The target is dihydrodipicolinate reductase from Roseobacteraceae, and the sequence shown may be a single domain of it.

Target sequence: MPKTLFSTTLALMLLTTSALAQDFDRIDSEPEFRALALDKTLYLGDTQVTVHDKGAMTVVFKGKEITGTWQWEDGFFCRILKSYSTKADCQLWEYDGTDFRIARDKGNGQAFVYTVQPE

The binder is a nanobody that starts as: QVQLVESGGGVVQPGRSLRLSCAASGFTFNVLTMGWYRQAPGKQRELVASIYSKSDRLNYADSVKGRFTISRDNSKNTMYLQMNSLKPEDTAVYYCATLGIEDGKRAEYWGQGTQVTVSS

Co-folded model of the target and the binder:
């Protein structure tokens, strides 16, 4: 039996992840972040996040409102949720023209896609 | 001073087409997004279609996908909305808008709006 047919089939069936991945671009500056995200309610399932001016933010999680503070540091959105933790989580924020992708730990942690409309 | 001027609105029968134009002038800032919004009587203004300048990614509301096409001609500083297969539900005032950064701050500019009415 010719064995050459199996090698060709395997190589052709590998799909590149780039063909299936959403294109997100990093939000590089605080003015850009403010222009795109400020005062928009962002949704992930039942979780809602709203970033306000003057370093304020709100999160609705499991029907309960949590308040926090934020600042922009070195290209990251760094926030503290007051009733949840005293430690800042500095996050990488990206935008694709509609949705935001937010990754914890300066982009090295878990990432979530938030929409500007309820799912 | 940035000015956005819409044209191309009107009254048409269902199933017909319209092309909206948005002529822009006076750009002195970094544009992040540009797009078309609409507001029907008694409803909140909603996004119809947009262009994200960083990647030229196009976005559409689900209600218009496959019927509407946003485009731009940078040589004419003009953005277009081709609206095909129009429905009565598309009746609204249509606005073009830009969002960007001017002098380190958010800058948002809107056109005056153009009425689109789809009725038999």
């Amino acid at each position: 039996m010719p064995k050459t047919l199996f090698s060709t089939t395997l190589a052709l069936m590998l799909l590149t992840t780039s063909a299936l991945a959403q294109d997100f671009d990093r939000i590089d500056s605080e003015p850009e972040f403010r222009a795109l995200a400020l005062d928009k309610t962002l949704y992930l399932g039942d979780t809602q996040v709203t970033v306000h001016d003057k370093g304020a933010m709100t999160v609705v999680f499991k029907g309960k409102e949590i308040t926090g503070t934020w600042q922009w540091e070195d290209g990251f959105f760094c926030r503290i949720l007051k009733s949840y933790s005293t430690k800042a989580d500095c996050q990488l924020w990206e935008y694709d023209g509609t949705d935001f992708r937010i990754a914890r730990d300066k982009g090295n942690g878990q990432a979530f896609v938030y929409t500007v409309q309820p799912e | 001073q940035v000015q956005l001027v819409e044209s191309g609105g009107g009254v048409v029968q269902p199933g017909r087409s319209l092309r909206l134009s948005c002529a822009a002038s006076g750009f002195t800032f970094n544009v992040l997004t540009m797009g078309w919004y609409r507001q029907a009587p008694g409803k909140q203004r909603e996004l119809v279609a947009s262009i994200y300048s960083k990647s030229d990614r196009l976005n559409y509301a689900d209600s218009v996908k496959g019927r509407f096409t946003i485009s731009r001609d940078n040589s004419k500083n003009t953005m277009y909305l081709q609206m095909n297969s129009l429905k009565p539900e598309d009746t609204a005032v249509y606005y073009c808008a830009t969002l960007g950064i001017e002098d380190g701050k958010r800058a948002e500019y809107w056109g005056q709006g153009t009425q689109v009415t789809v009725s038999s």

The site combines the target's helical residues A21–D23, P31, E32, A35 and L36, its loop F24–D28, and its strand residue Y95 with the adjoining loop D96–T98. Numbering is sequential along each chain, with no antibody scheme. All structures and binding outcomes here come from computation, not experiment. Each candidate is compared with its parent, the best design so far, and changes are always in the binder.

## Candidate 1

Q: In CDR2, S55 only grazes target D25. What does S55K do?

A: Predicted affinity rises, and this becomes the parent. K55 forms a salt bridge with D25, probably outweighing the loss of binder Y52's contact with that aspartate.

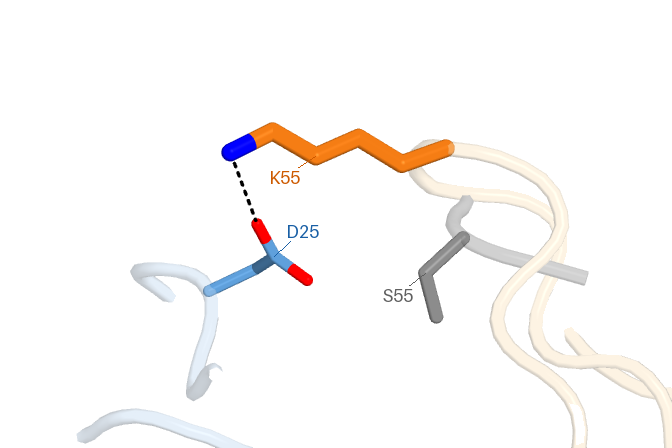
S55K near target D25, with the old side chain gray, the new one orange and the target blue. The close-ups each come from a single predicted structure, whose polar contacts are dashed; only those that persist from model to model count as bonds in the text.

## Candidate 2

Q: L32 in CDR1 rests against target E32 and L36. In CDR2, Y52 hydrogen-bonds to target E32 and lies along Y95–G97, while N59 bonds to target D96's backbone and touches G97 and T98. How do L32Q, Y52L and N59S fare together?

A: The candidate is predicted to bind far worse. No reliable pose emerges, perhaps because three contact points are disturbed at once.

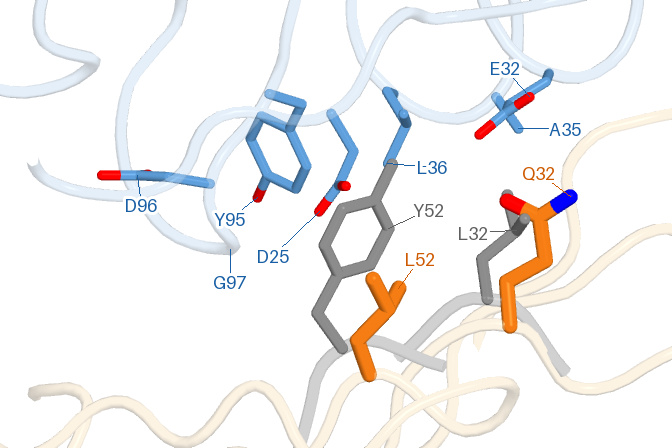
Y52L and L32Q on the parent's pose, with target E32, L36 and Y95–G97.

## Candidate 3

Q: K54 in CDR2 makes salt bridges with target D28 and E32, bonds to R26's backbone and touches D25. What if K54L accompanies Y52L, which replaces the ring beside target Y95?

A: Predicted affinity falls sharply, and the binder cannot be placed with confidence. Leucine side chains offer neither charge nor hydrogen bonds, a likely handicap among these carboxylates.

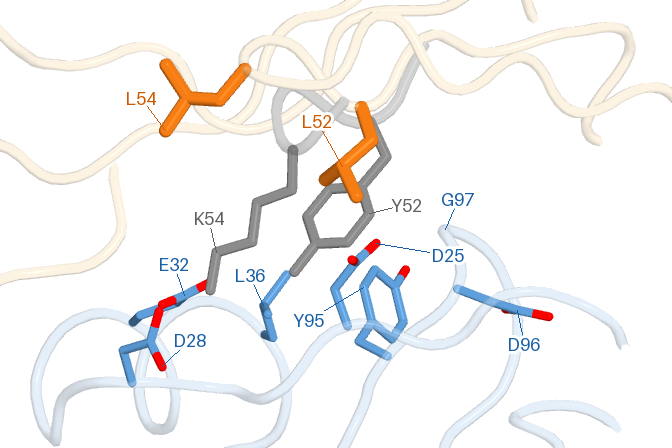
Y52L and K54L on the parent's pose, with target D25, D28, E32 and Y95.

## Candidate 4

Q: T33 in CDR1 just brushes target Y95. What follows from T33P?

A: The change is computed to be strongly unfavorable, leaving no dependable pose. Proline restricts the backbone and removes its amide hydrogen, so the cost may lie in the binder's own shape.

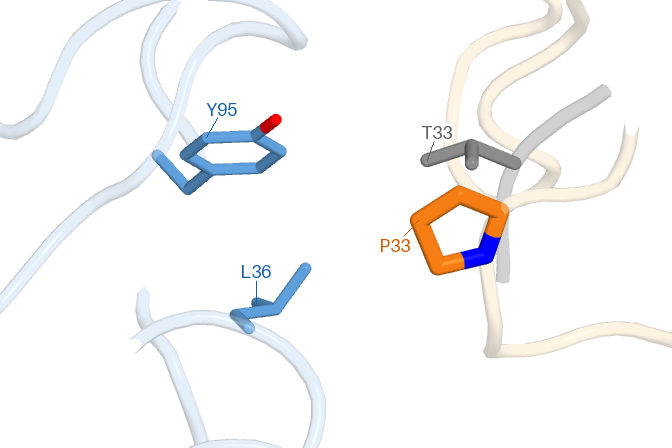
T33P with target L36 and Y95.

## Candidate 5

Q: Binder L32 touches target E32 and L36. R57 in CDR2 pairs with target D25, bonds to D23's backbone and touches D96. What do L32I and R57K do?

A: The pair is predicted to impair binding. K57 keeps arginine's contacts and I32 adds target A35, while binder Y52 loses target D96. These small differences do not clearly explain the result.

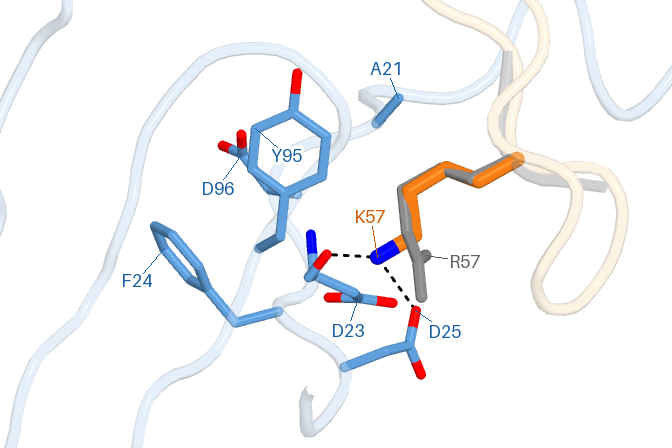
R57K near target D23, D25 and D96, with the parent laid onto the new pose.

## Candidate 6

Q: Binder Y52 links target E32 with Y95–G97. What does Y52D do alone?

A: Predicted affinity falls steeply, with no trustworthy pose. Aspartate removes the ring's surface and probably repels the target's nearby D25, E32 and D96.

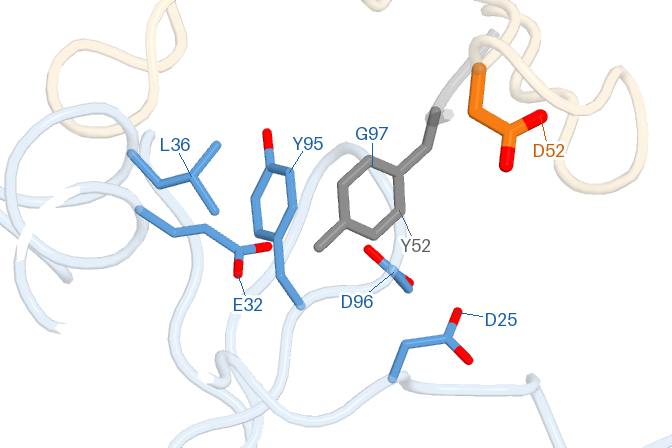
Y52D on the parent's pose, with target D25, E32 and Y95–G97.

## Candidate 7

Q: Binder K54 pairs with target D28 and E32, binder N59 meets target D96–T98, and I101 in CDR3 leans on target P31 and E32. What comes of K54S, N59Y and I101E?

A: Together they are predicted to impair binding severely, and the pose is unresolved. Removing a positive charge and adding a negative one near target E32 is a plausible cause, though the bulky tyrosine may contribute.

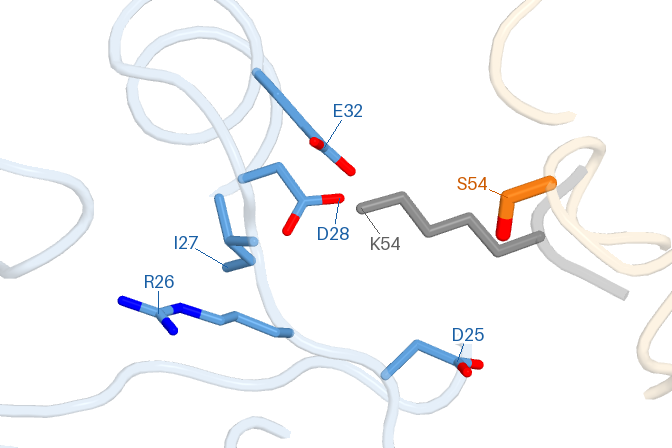
K54S on the parent's pose, with target D25–D28 and E32.

## Candidate 8

Q: In CDR2, S50 skims target G97, Y52 spans target E32 and Y95–G97, and N59 bonds to target D96's backbone. How does a candidate with S50A, Y52I and N59Q compare?

A: It is predicted to bind worse. A50 has no stable contact, I52 keeps only target G97, and Q59 touches G97 and hydrogen-bonds to T98. The lost reach at position 52 may matter, but it is not isolated.

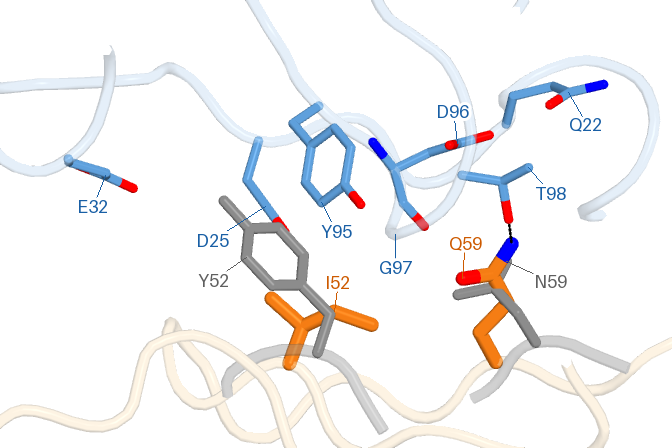
Y52I and N59Q with target D25, E32 and Y95–T98.

## Candidate 9

Q: F29 in CDR1 has no lasting target contact, binder Y52 hydrogen-bonds to target E32, and binder R57 pairs with target D25. What about F29S, Y52R and R57K?

A: The set is predicted to improve binding, and all three changes enter the parent. R52 forms salt bridges with target D25 and E32 while still lying along Y95–G97. K57 touches only target D23, S29 makes no contact, and binder K55 trades its salt bridge for a bond to target F24's backbone. Arginine's length and charge seem to suit this acidic spot, although no change can be credited alone.

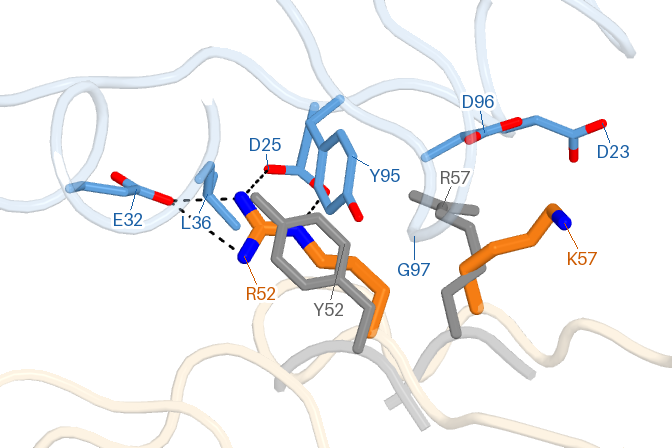
Y52R and R57K with target D23, D25, E32 and Y95–G97.

## Candidate 10

Q: T28 and M34 in CDR1 lack steady target contacts, whereas binder I101 touches target P31 and E32. What do T28I, M34E and I101V do?

A: Predicted affinity falls. V101 keeps only target P31, and binder R52 and K55 lose some contacts. Position 34 usually faces a nanobody's core, so a charge there might unsettle the loops.

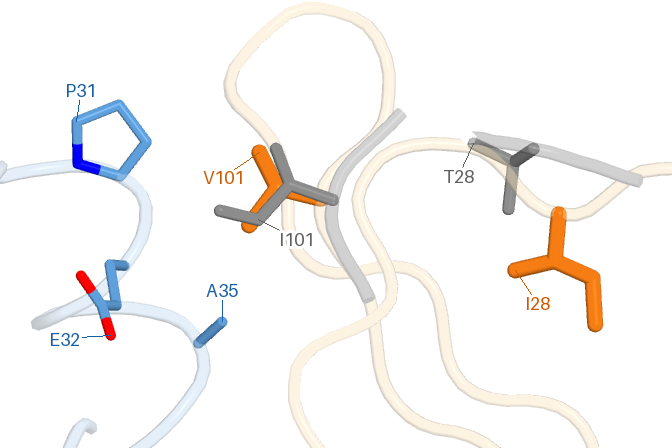
I101V and T28I with target P31, E32 and A35.

## Candidate 11

Q: Binder L32 sits against target E32 and L36. What does L32Y do?

A: The change is computed to be unfavorable. The pose shifts, with Y32 meeting target P31, E32 and A35 but not L36. Binder R52 gains backbone hydrogen bonds but loses its salt bridge to target D25. The larger ring apparently displaces the binder.

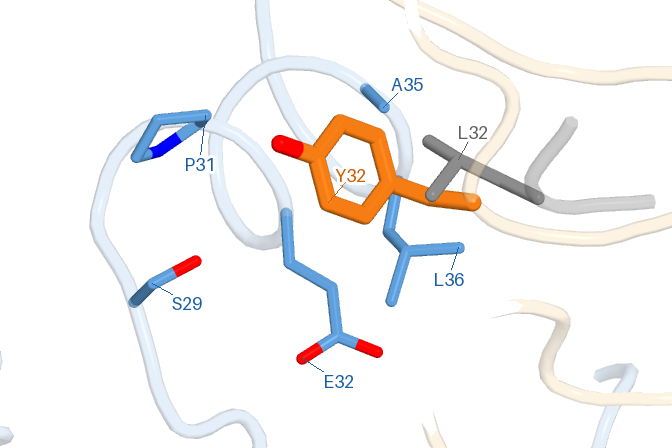
L32Y with target P31, E32, A35 and L36.

## Candidate 12

Q: In CDR3, I101 contacts target P31 and E32, while E102 has no regular target partner. What is the effect of I101V with E102R?

A: This candidate is predicted to bind much worse. With no reliable pose, contacts cannot say why, but extra positive charge evidently guarantees nothing.

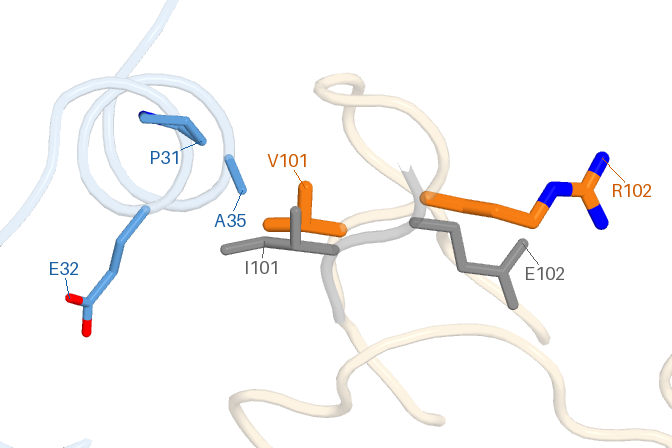
I101V and E102R with target P31, E32 and A35.

## Candidate 13

Q: G100 in CDR3 scarcely reaches target A35, and binder T28 and M34 have no steady contacts. How do T28I, M34E and G100A fare?

A: Predicted affinity falls a long way. None of the new residues holds a target contact, and binder R52, K55 and N59 each lose some. An indirect effect on loop shape is plausible, from the charge at 34 or the loss of flexible glycine.

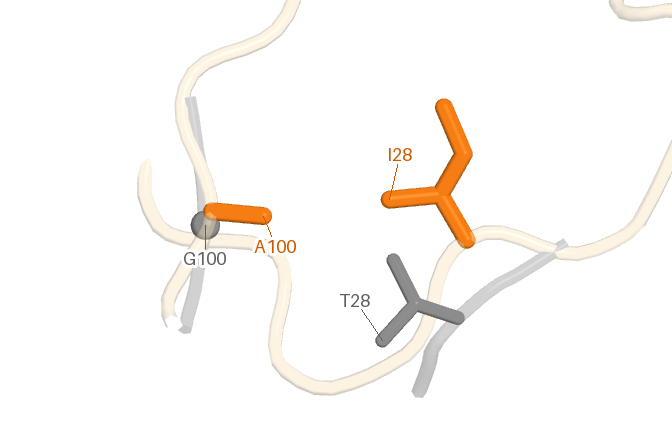
G100A and T28I, with no target residue near enough to draw.

## Candidate 14

Q: N30 in CDR1 makes no persistent contact with the target. What does N30G do?

A: It is predicted to impair binding greatly. G30 makes no contact either, yet binder R52 loses packing against target D25 and D96, and binder K55 loses its bond to target F24. Asparagine may help organize the binding loops.

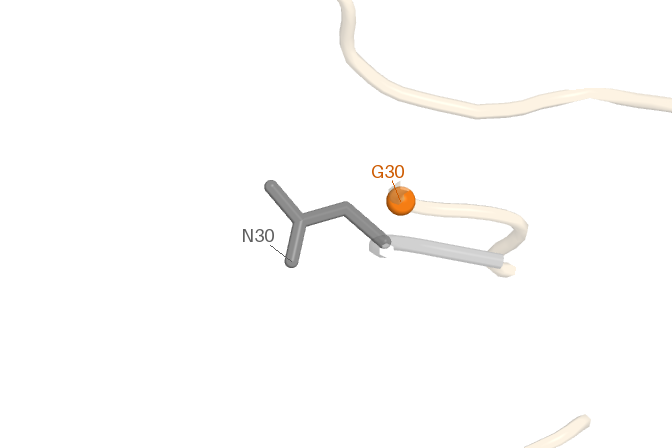
N30G, with no target residue in drawing range.

## Candidate 15

Q: D56 in CDR2 has no stable target partner, and binder I101 touches target P31 and E32. What results from D56G and I101V?

A: The pair is computed to be favorable, and both changes pass into the parent. V101 touches only target P31, and G56 has no steady contact. Binder K57 gains a salt bridge with target D96, binder K55 settles against target F24, and binder R106 is no longer near the like charge of target K40. Since earlier candidates with I101V are predicted to bind worse, removing an acid from CDR2 is an attractive explanation, but D56G is not tested alone.

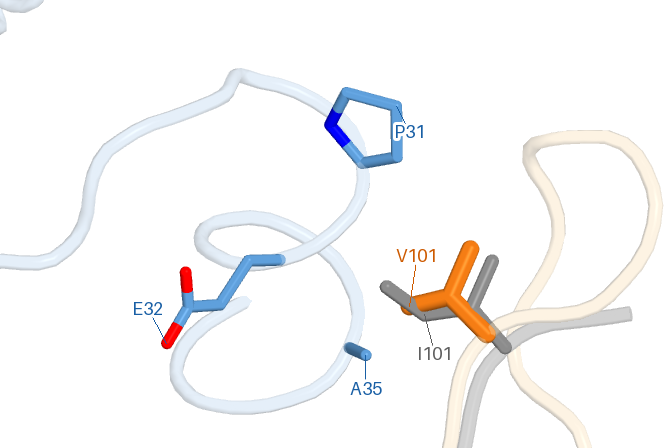
I101V with target P31, E32 and A35.

## Candidate 16

Q: Binder N30 and E102 still lack steady target contacts. What do N30G and E102R do in this parent?

A: Predicted affinity falls heavily, and no convincing pose remains. Both changes appear in earlier large losses, suggesting that the original residues support the interface indirectly.

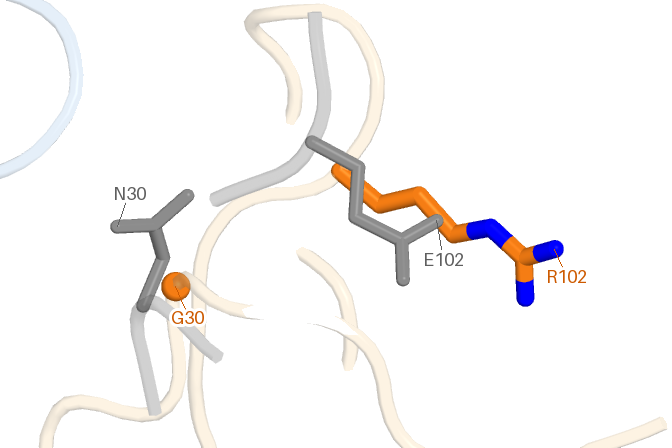
N30G and E102R, with no target residue close enough to show.

## Candidate 17

Q: Binder K55 bonds to the backbones of target Q22 and F24 and touches D25. R106 in CDR3 bonds to target A35's backbone, while binder T28 has no steady contact. What do T28I, K55S and R106P do?

A: The candidate is predicted to bind worse. S55 only grazes target D23 and D25, while binder P106 and L99 rest against target A35. The lost hydrogen bonds probably outweigh the added packing.

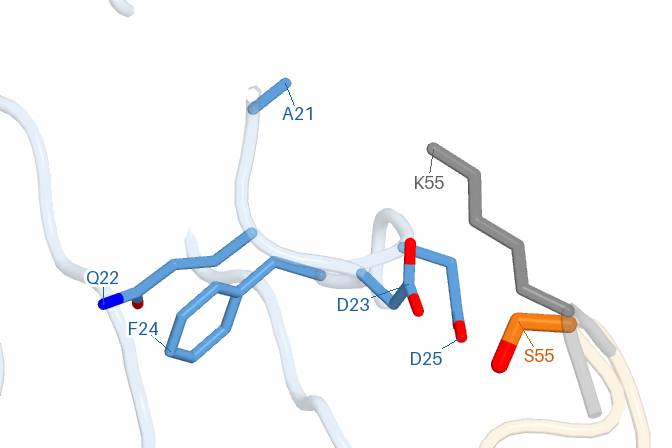
K55S with target A21–D25.

## What the target favors

The best design is candidate 15, which carries F29S, Y52R, S55K, D56G, R57K and I101V. It is predicted to bind far better than the start, with moderate confidence in the modelled interface.

Final sequence: QVQLVESGGGVVQPGRSLRLSCAASGFTSNVLTMGWYRQAPGKQRELVASIRSKKGKLNYADSVKGRFTISRDNSKNTMYLQMNSLKPEDTAVYYCATLGVEDGKRAEYWGQGTQVTVSS

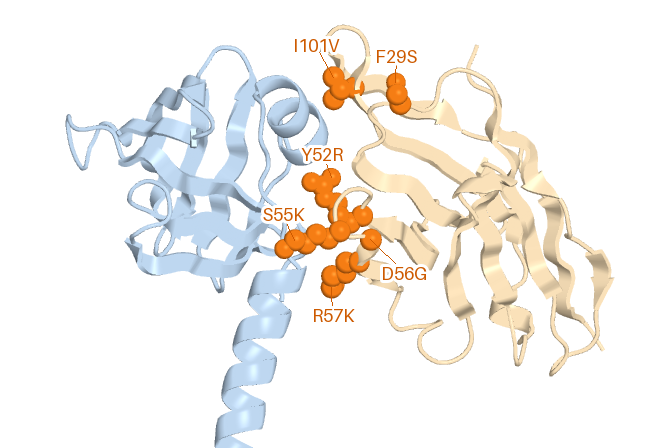
The final complex, with the target pale blue, the binder pale orange and side chains that differ from the start as orange spheres.

The predictions favor long, positive side chains in CDR2 facing the target's acidic surface. Binder R52 pairs with target D25 and E32, binder K54 with target D28 and E32, and binder K57 with target D96. The binder's K55, N59 and R106 add hydrogen bonds to the target backbone. Along the target helix, moderately sized hydrophobic residues fit, with binder L32 against L36 and binder V101 against P31.

The predictions disfavor aspartate at binder position 52, tyrosine at 32, proline at 33 and glycine at 30, each tested alone. Combined changes also argue, less directly, against an uncharged residue at 54, M34E and E102R. Positive charge appears useful where it meets a partner, and residues that do not touch the target can still matter to predicted binding.